# Side-chain replacements in a nanobody against a Neisseria SRPBCC domain-containing protein

Target, the SRPBCC domain-containing protein: MQIITIELNIQAPAHTVWQCLTFPEHITGWNFAHESWHCPSAESDLRPGGRFSYRMEARDGSFGFDYSGVFDDIQAERSLHYHLDDGRTVAVKLLPQGGNATLLRESFQADAQHDADTQRNGWLAIAQNLARYAERQYAAGNRA

Starting nanobody, numbered sequentially along the chain: EVQLVESGGGLVQAGGSLRLSCVASGISLGLIMGAWYRQPPGNERDWVATIFFFGQYYADSVKGRFTVSRDNAKNTLYLQMNSLEPEDTATYYCWDEPPQIWGQGTLVTVSS

All structures and effects of sequence changes described here are computed rather than measured.

## p.Phe52Tyr + p.Glu97Tyr

This mutant ranks lower than the starting design, which remains the current lead. In the lead, CDR2 Phe52 rests against target Trp37 and Phe65, while CDR3 Glu97 hydrogen-bonds to target Ser36 and Trp37. The mutant has no reliable pose, so neither tyrosine can be singled out.

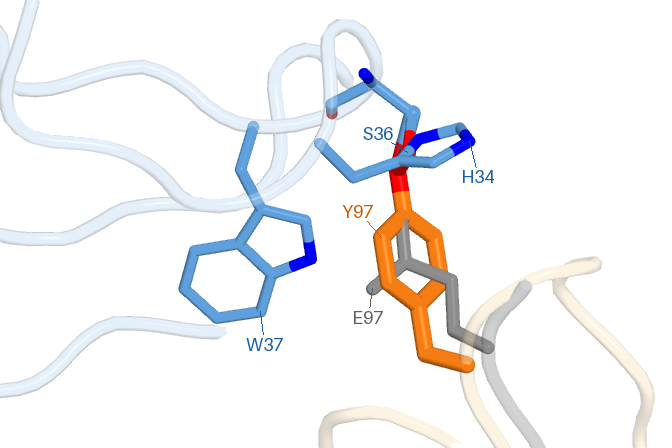
Replacement p.Glu97Tyr near target His34, Ser36 and Trp37, with the old side chain gray, the new one orange and target residues blue. In every panel, a dashed line is a polar contact in that particular model; only those that persist from model to model count as bonds in the text.

## p.Phe54Leu

The replacement is computed to be favorable and is carried forward. Like phenylalanine, CDR2 Leu54 contacts target Met56, Phe65, Tyr67 and Trp123 and hydrogen-bonds through its backbone to target Arg88. It also reaches target Ile126, and binder Phe53 gains target Thr118, although binder residues 32, 97 and 98 lose some packing. A smaller, branched side chain seems to fit this hydrophobic cluster better.

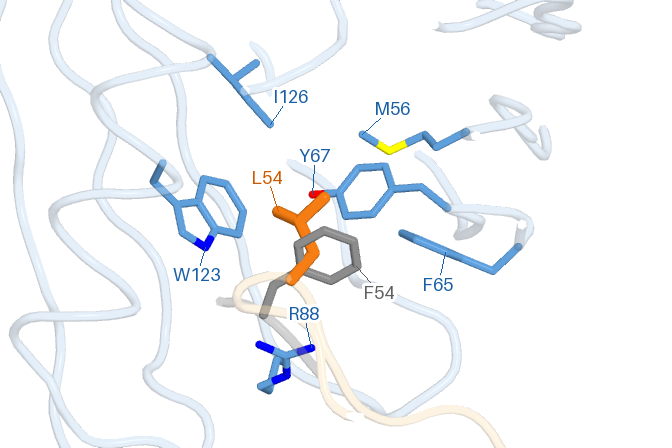
Replacement p.Phe54Leu among target Met56, Phe65, Tyr67, Arg88, Trp123 and Ile126.

## p.Met33Glu

This change is predicted to be severely damaging and is discarded. CDR1 Met33 lies against target Trp37 and Phe63. Glutamate yields no dependable pose, probably because burying a carboxylate against aromatic rings sheds water without supplying a compensating charge.

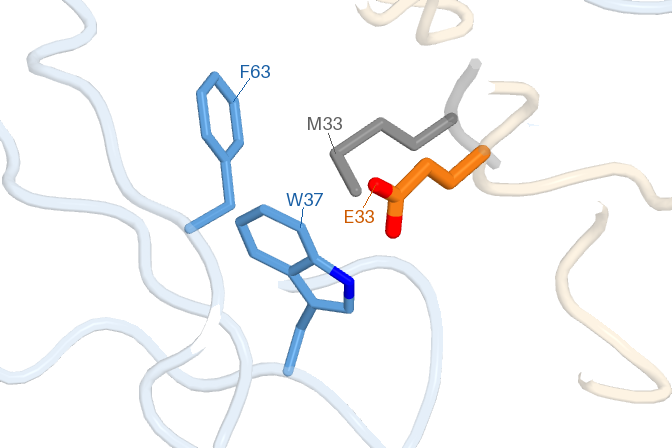
Replacement p.Met33Glu beside target Trp37 and Phe63.

## p.Ile32Tyr + p.Phe53Ile + p.Tyr57Ile

The mutant greatly underperforms the current lead in silico. In the lead, binder Ile32 touches target Trp37 and binder Tyr57 touches target Phe65. Binder Phe53 spans target Ala33 and the helical residues Thr118, Gly122, Trp123 and Ile126. Losing that broad ring is a plausible cause, but the mutant cannot be placed with confidence.

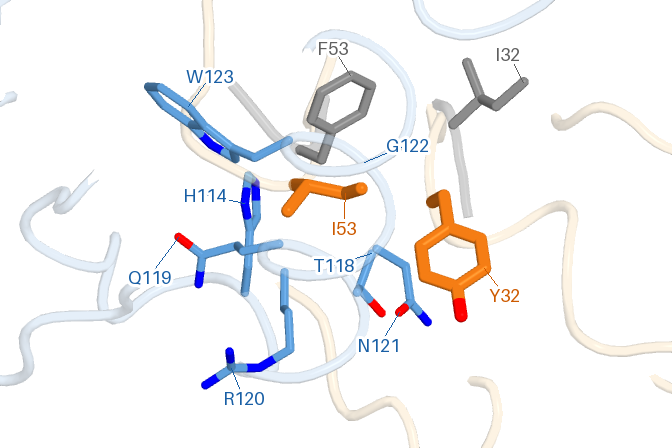
Replacements p.Phe53Ile and p.Ile32Tyr, overlaid on the earlier pose, near target His114, Thr118, Gly122 and Trp123.

## p.Ile32Pro + p.Glu97Gln

This pair ranks higher and becomes the current lead. CDR1 Pro32 gives up isoleucine's contact with target Trp37 and only grazes target His114. Binder Glu97, by now barely reaching target Ser36 and Trp37, becomes a glutamine that hydrogen-bonds to target Ser62. A neutral amide may suit the vicinity of target Asp60, though the two effects are not separated.

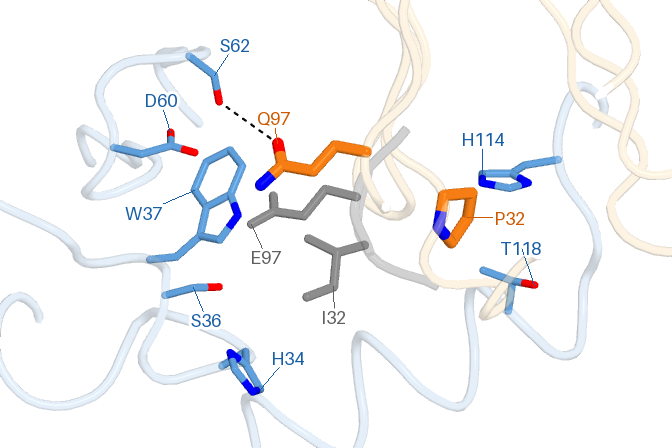
Replacements p.Glu97Gln and p.Ile32Pro near target Ser36, Trp37, Asp60, Ser62 and His114.

## p.Phe52Met + p.Phe53Met + p.Tyr57Leu

The combination is computed to be strongly unfavorable and is dropped. It removes three CDR2 rings that cover target Trp37, Phe63, Phe65 and the helix, and no credible pose results. Hydrophobicity alone appears insufficient, perhaps because shape also matters.

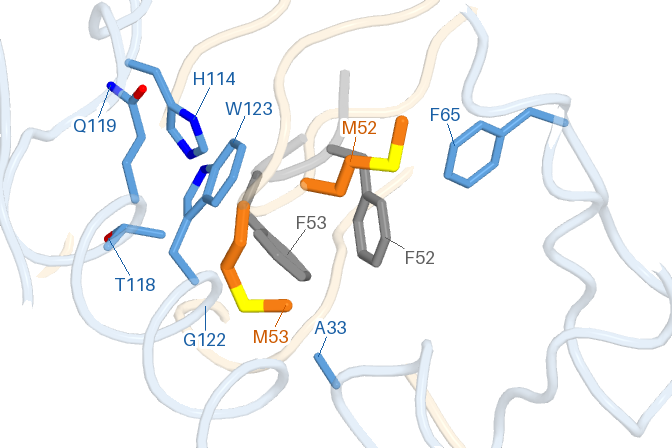
Replacements p.Phe53Met and p.Phe52Met near target Ala33, Phe65, Gly122 and Trp123.

## p.Pro32Ile + p.Tyr57Phe + p.Gln100Asp

Ranking lower, this mutant leaves the current lead in place. Binder Phe57 keeps tyrosine's contacts with target Phe63 and Phe65, and binder Ile32 meets target His34. However, CDR3 Gln100 had hydrogen-bonded to target Asp60, and aspartate instead sets two negative charges close together. Repulsion is a likely contributor, and binder Leu54 also loses target Ile126.

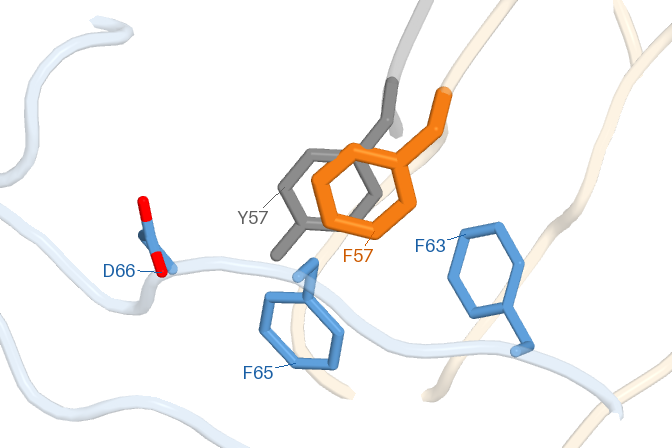
Replacement p.Tyr57Phe beside target Phe63, Phe65 and Asp66.

## p.Pro32Asn + p.Phe52Tyr + p.Phe53Leu

These replacements are predicted to be highly damaging and are not kept. The pose is uncertain. Binder Pro32 makes little contact, so suspicion falls on the added hydroxyl at binder position 52, beside target Trp37 and Phe65, or the missing ring at 53.

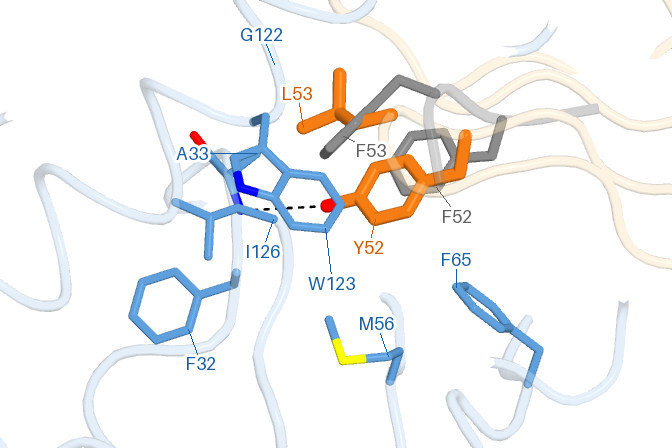
Replacements p.Phe53Leu and p.Phe52Tyr near target Ala33, Met56, Phe65, Trp123 and Ile126.

## p.Pro32Ile + p.Leu54Gln + p.Gln56Thr

The mutant ranks far below the current lead. No trustworthy pose emerges. Glutamine at binder position 54 would bring a polar amide into the hydrophobic cluster, while the shorter threonine at 56 may miss the hydrogen bond that Gln56 makes to target Asp111. Either could be costly.

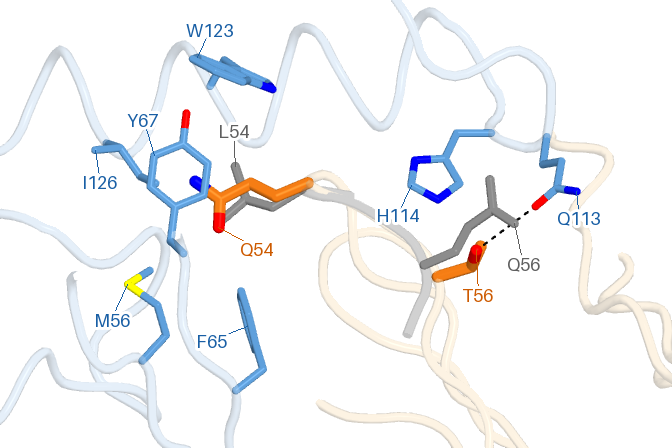
Replacements p.Leu54Gln and p.Gln56Thr near target Met56, Phe65, Tyr67, Gln113 and Trp123.

## p.Gly30Glu + p.Ile51Val + p.Phe53Pro

In silico, this set underperforms badly and is rejected. In the lead, binder Gly30 has no stable contact, and binder Ile51 leans on target Gln113 and His114. Proline at binder position 53 removes the ring and restricts the CDR2 backbone, which may explain why the mutant lacks a convincing pose.

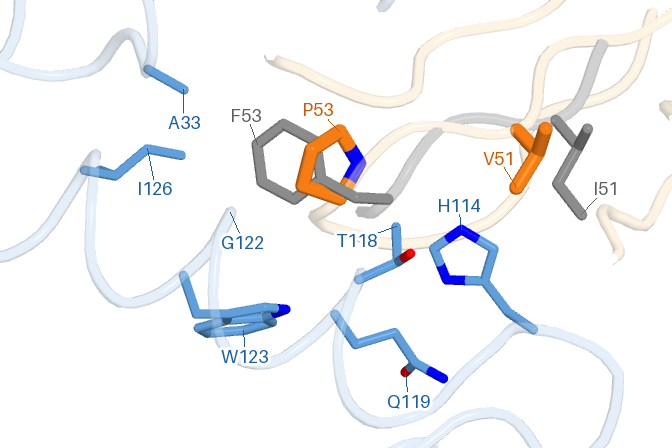
Replacements p.Phe53Pro and p.Ile51Val near target Ala33, His114, Thr118 and Trp123.

## p.Pro32Tyr + p.Gly55Met

The pair is computed to be very unfavorable, so the current lead stands. Both replacements add bulk where contact is marginal: binder Pro32 near target His114, and CDR2 Gly55 near target Arg88 and Asp111. The mutant's placement is unresolved, and the contacts do not explain the loss.

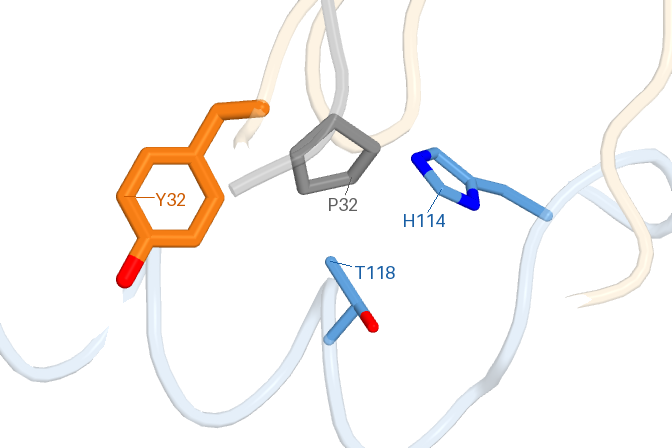
Replacement p.Pro32Tyr, overlaid on the earlier pose, near target His114 and Thr118.

## p.Pro32Ser + p.Gly55Glu + p.Tyr57Phe

This mutant ranks much lower and is set aside. Glutamate at binder position 55 could be repelled by target Asp111, despite the nearby target Arg88. Without a reliable pose, that remains conjecture.

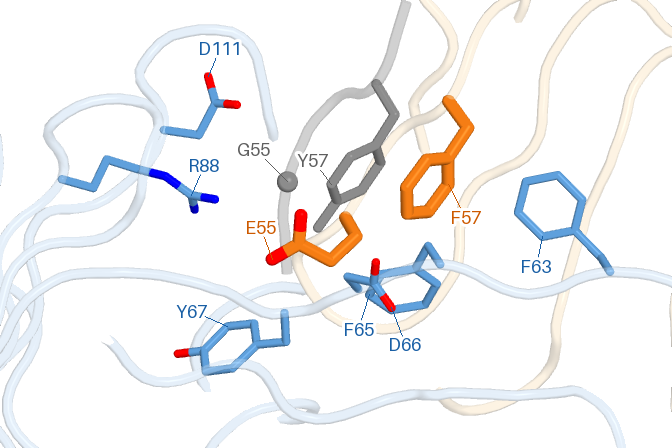
Replacements p.Tyr57Phe and p.Gly55Glu near target Phe63, Phe65, Arg88 and Asp111.

## p.Met33Leu + p.Phe53Ile

Together these are predicted to be very damaging, and the current lead is retained. No pose is well supported. Leucine preserves the nonpolar character of binder position 33, beside target Trp37 and Phe63, whereas isoleucine again removes the ring facing the target helix.

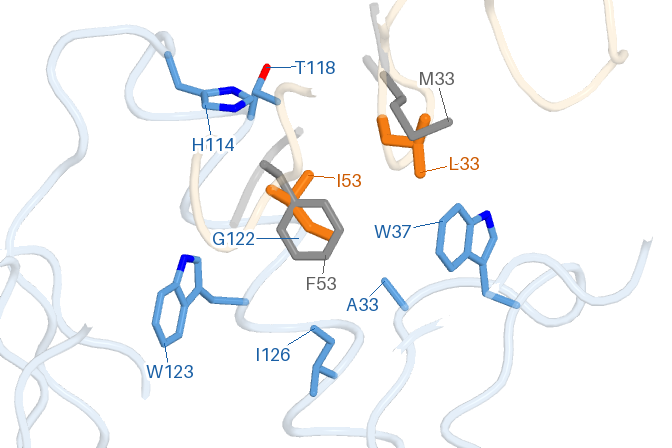
Replacements p.Phe53Ile and p.Met33Leu near target Ala33, Trp37, Gly122, Trp123 and Ile126.

## p.Met33Leu + p.Phe52Asn + p.Tyr57Trp

The mutant outperforms the current lead in silico and replaces it. Binder Leu33 keeps target Trp37 and Phe63, which points to p.Phe53Ile as the previous mutant's liability. Binder Trp57 still covers target Phe63 and Phe65. Binder Asn52 merely brushes target Phe65 and His114, so a ring is dispensable there in this combination. Binder Gln56 loses packing against target Asp111, and the contacts leave the gain unexplained.

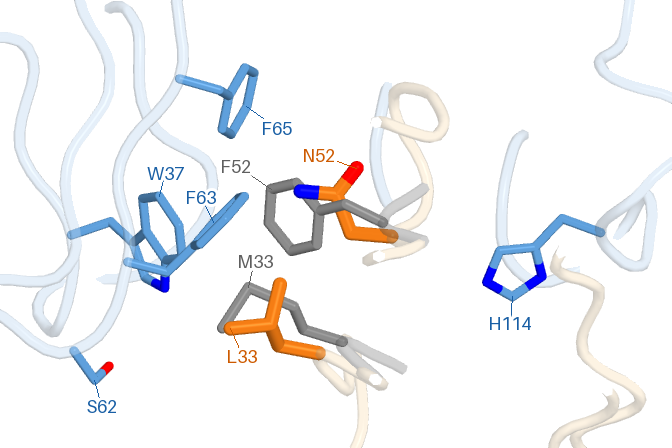
Replacements p.Met33Leu and p.Phe52Asn near target Trp37, Phe63, Phe65 and His114.

## p.Thr50Ala + p.Pro98Met

This pair is predicted to be advantageous and is adopted. CDR2 Ala50 maintains threonine's contact with target Phe63, without the hydroxyl. CDR3 Met98 reaches target Ser36, where proline had no lasting contact, and binder Gln97 now packs against and hydrogen-bonds to target Trp37. Freeing CDR3 from a proline may help, but neither change is tested alone.

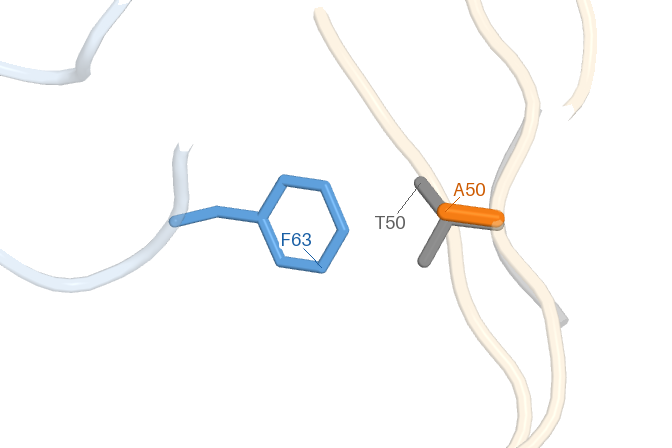
Replacement p.Thr50Ala beside target Phe63.

## p.Pro32Asn + p.Gly55Met + p.Trp57Ile

The mutant ranks higher and becomes the current lead. Binder Met55 now lies against target Phe65, as does Ile57, which forfeits tryptophan's hydrogen bond to the backbone of target Asp66. Binder Asn32 gives up proline's contact with target Trp37. Elsewhere, binder Leu31 reaches target Asn121 and framework Arg70 gains hydrogen bonds to target His114, while framework Asn72 loses packing on target Asp115. All three new residues appeared in mutants that ranked far lower, so their value seems to depend on context.

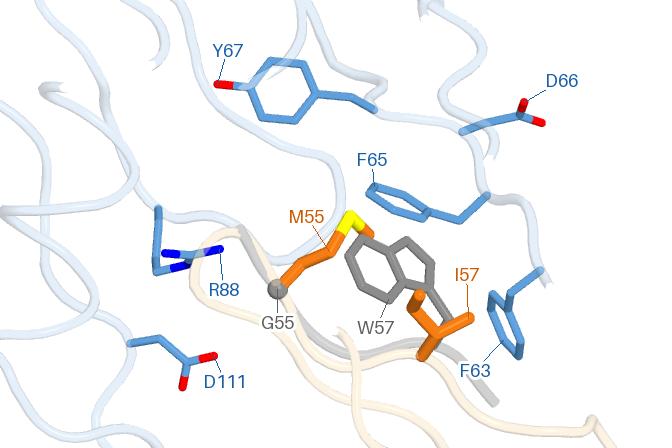
Replacements p.Gly55Met and p.Trp57Ile near target Phe63, Phe65, Asp66 and Arg88.

## The resulting design

The best design overall ranks far above the start and has a confidently predicted interface: EVQLVESGGGLVQAGGSLRLSCVASGISLGLNLGAWYRQPPGNERDWVAAINFLMQIYADSVKGRFTVSRDNAKNTLYLQMNSLEPEDTATYYCWDQMPQIWGQGTLVTVSS

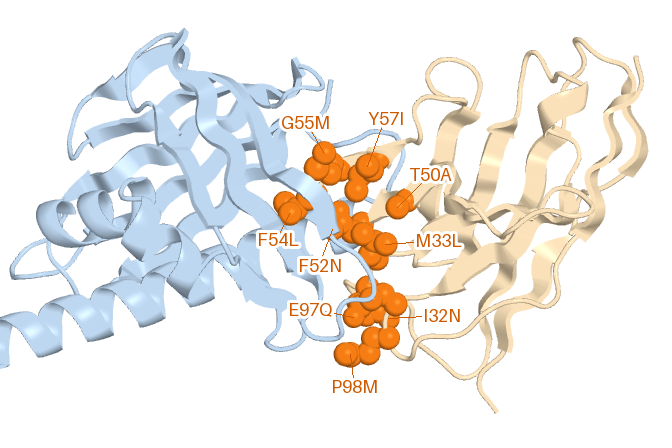
The final complex, with the target pale blue, the binder pale orange and side chains that differ from the start as orange spheres.

## What the target wants

The predictions favor a hydrophobic core built on CDR2. Binder position 54 prefers leucine to phenylalanine within the cluster of target Met56, Phe65, Tyr67, Trp123 and Ile126. Binder Phe53 is best kept against the target helix: every mutant replacing it ranks far lower, although each carries other changes. Nonpolar side chains at binder positions 33, 50, 55 and 57 cover target Trp37, Phe63 and Phe65, and need not be aromatic.

Around this core, the models favor neutral hydrogen-bonding groups, pairing binder Gln56, Gln97 and Gln100 with target Asp111, Trp37 and Asp60, respectively. Binder Ile51 and framework Arg70 hold the target loop at Gln113 and His114. The predictions argue against glutamate at binder position 33 and, less directly, against a polar residue at 54 or acidic residues at 55 and 100, near the target's aspartates.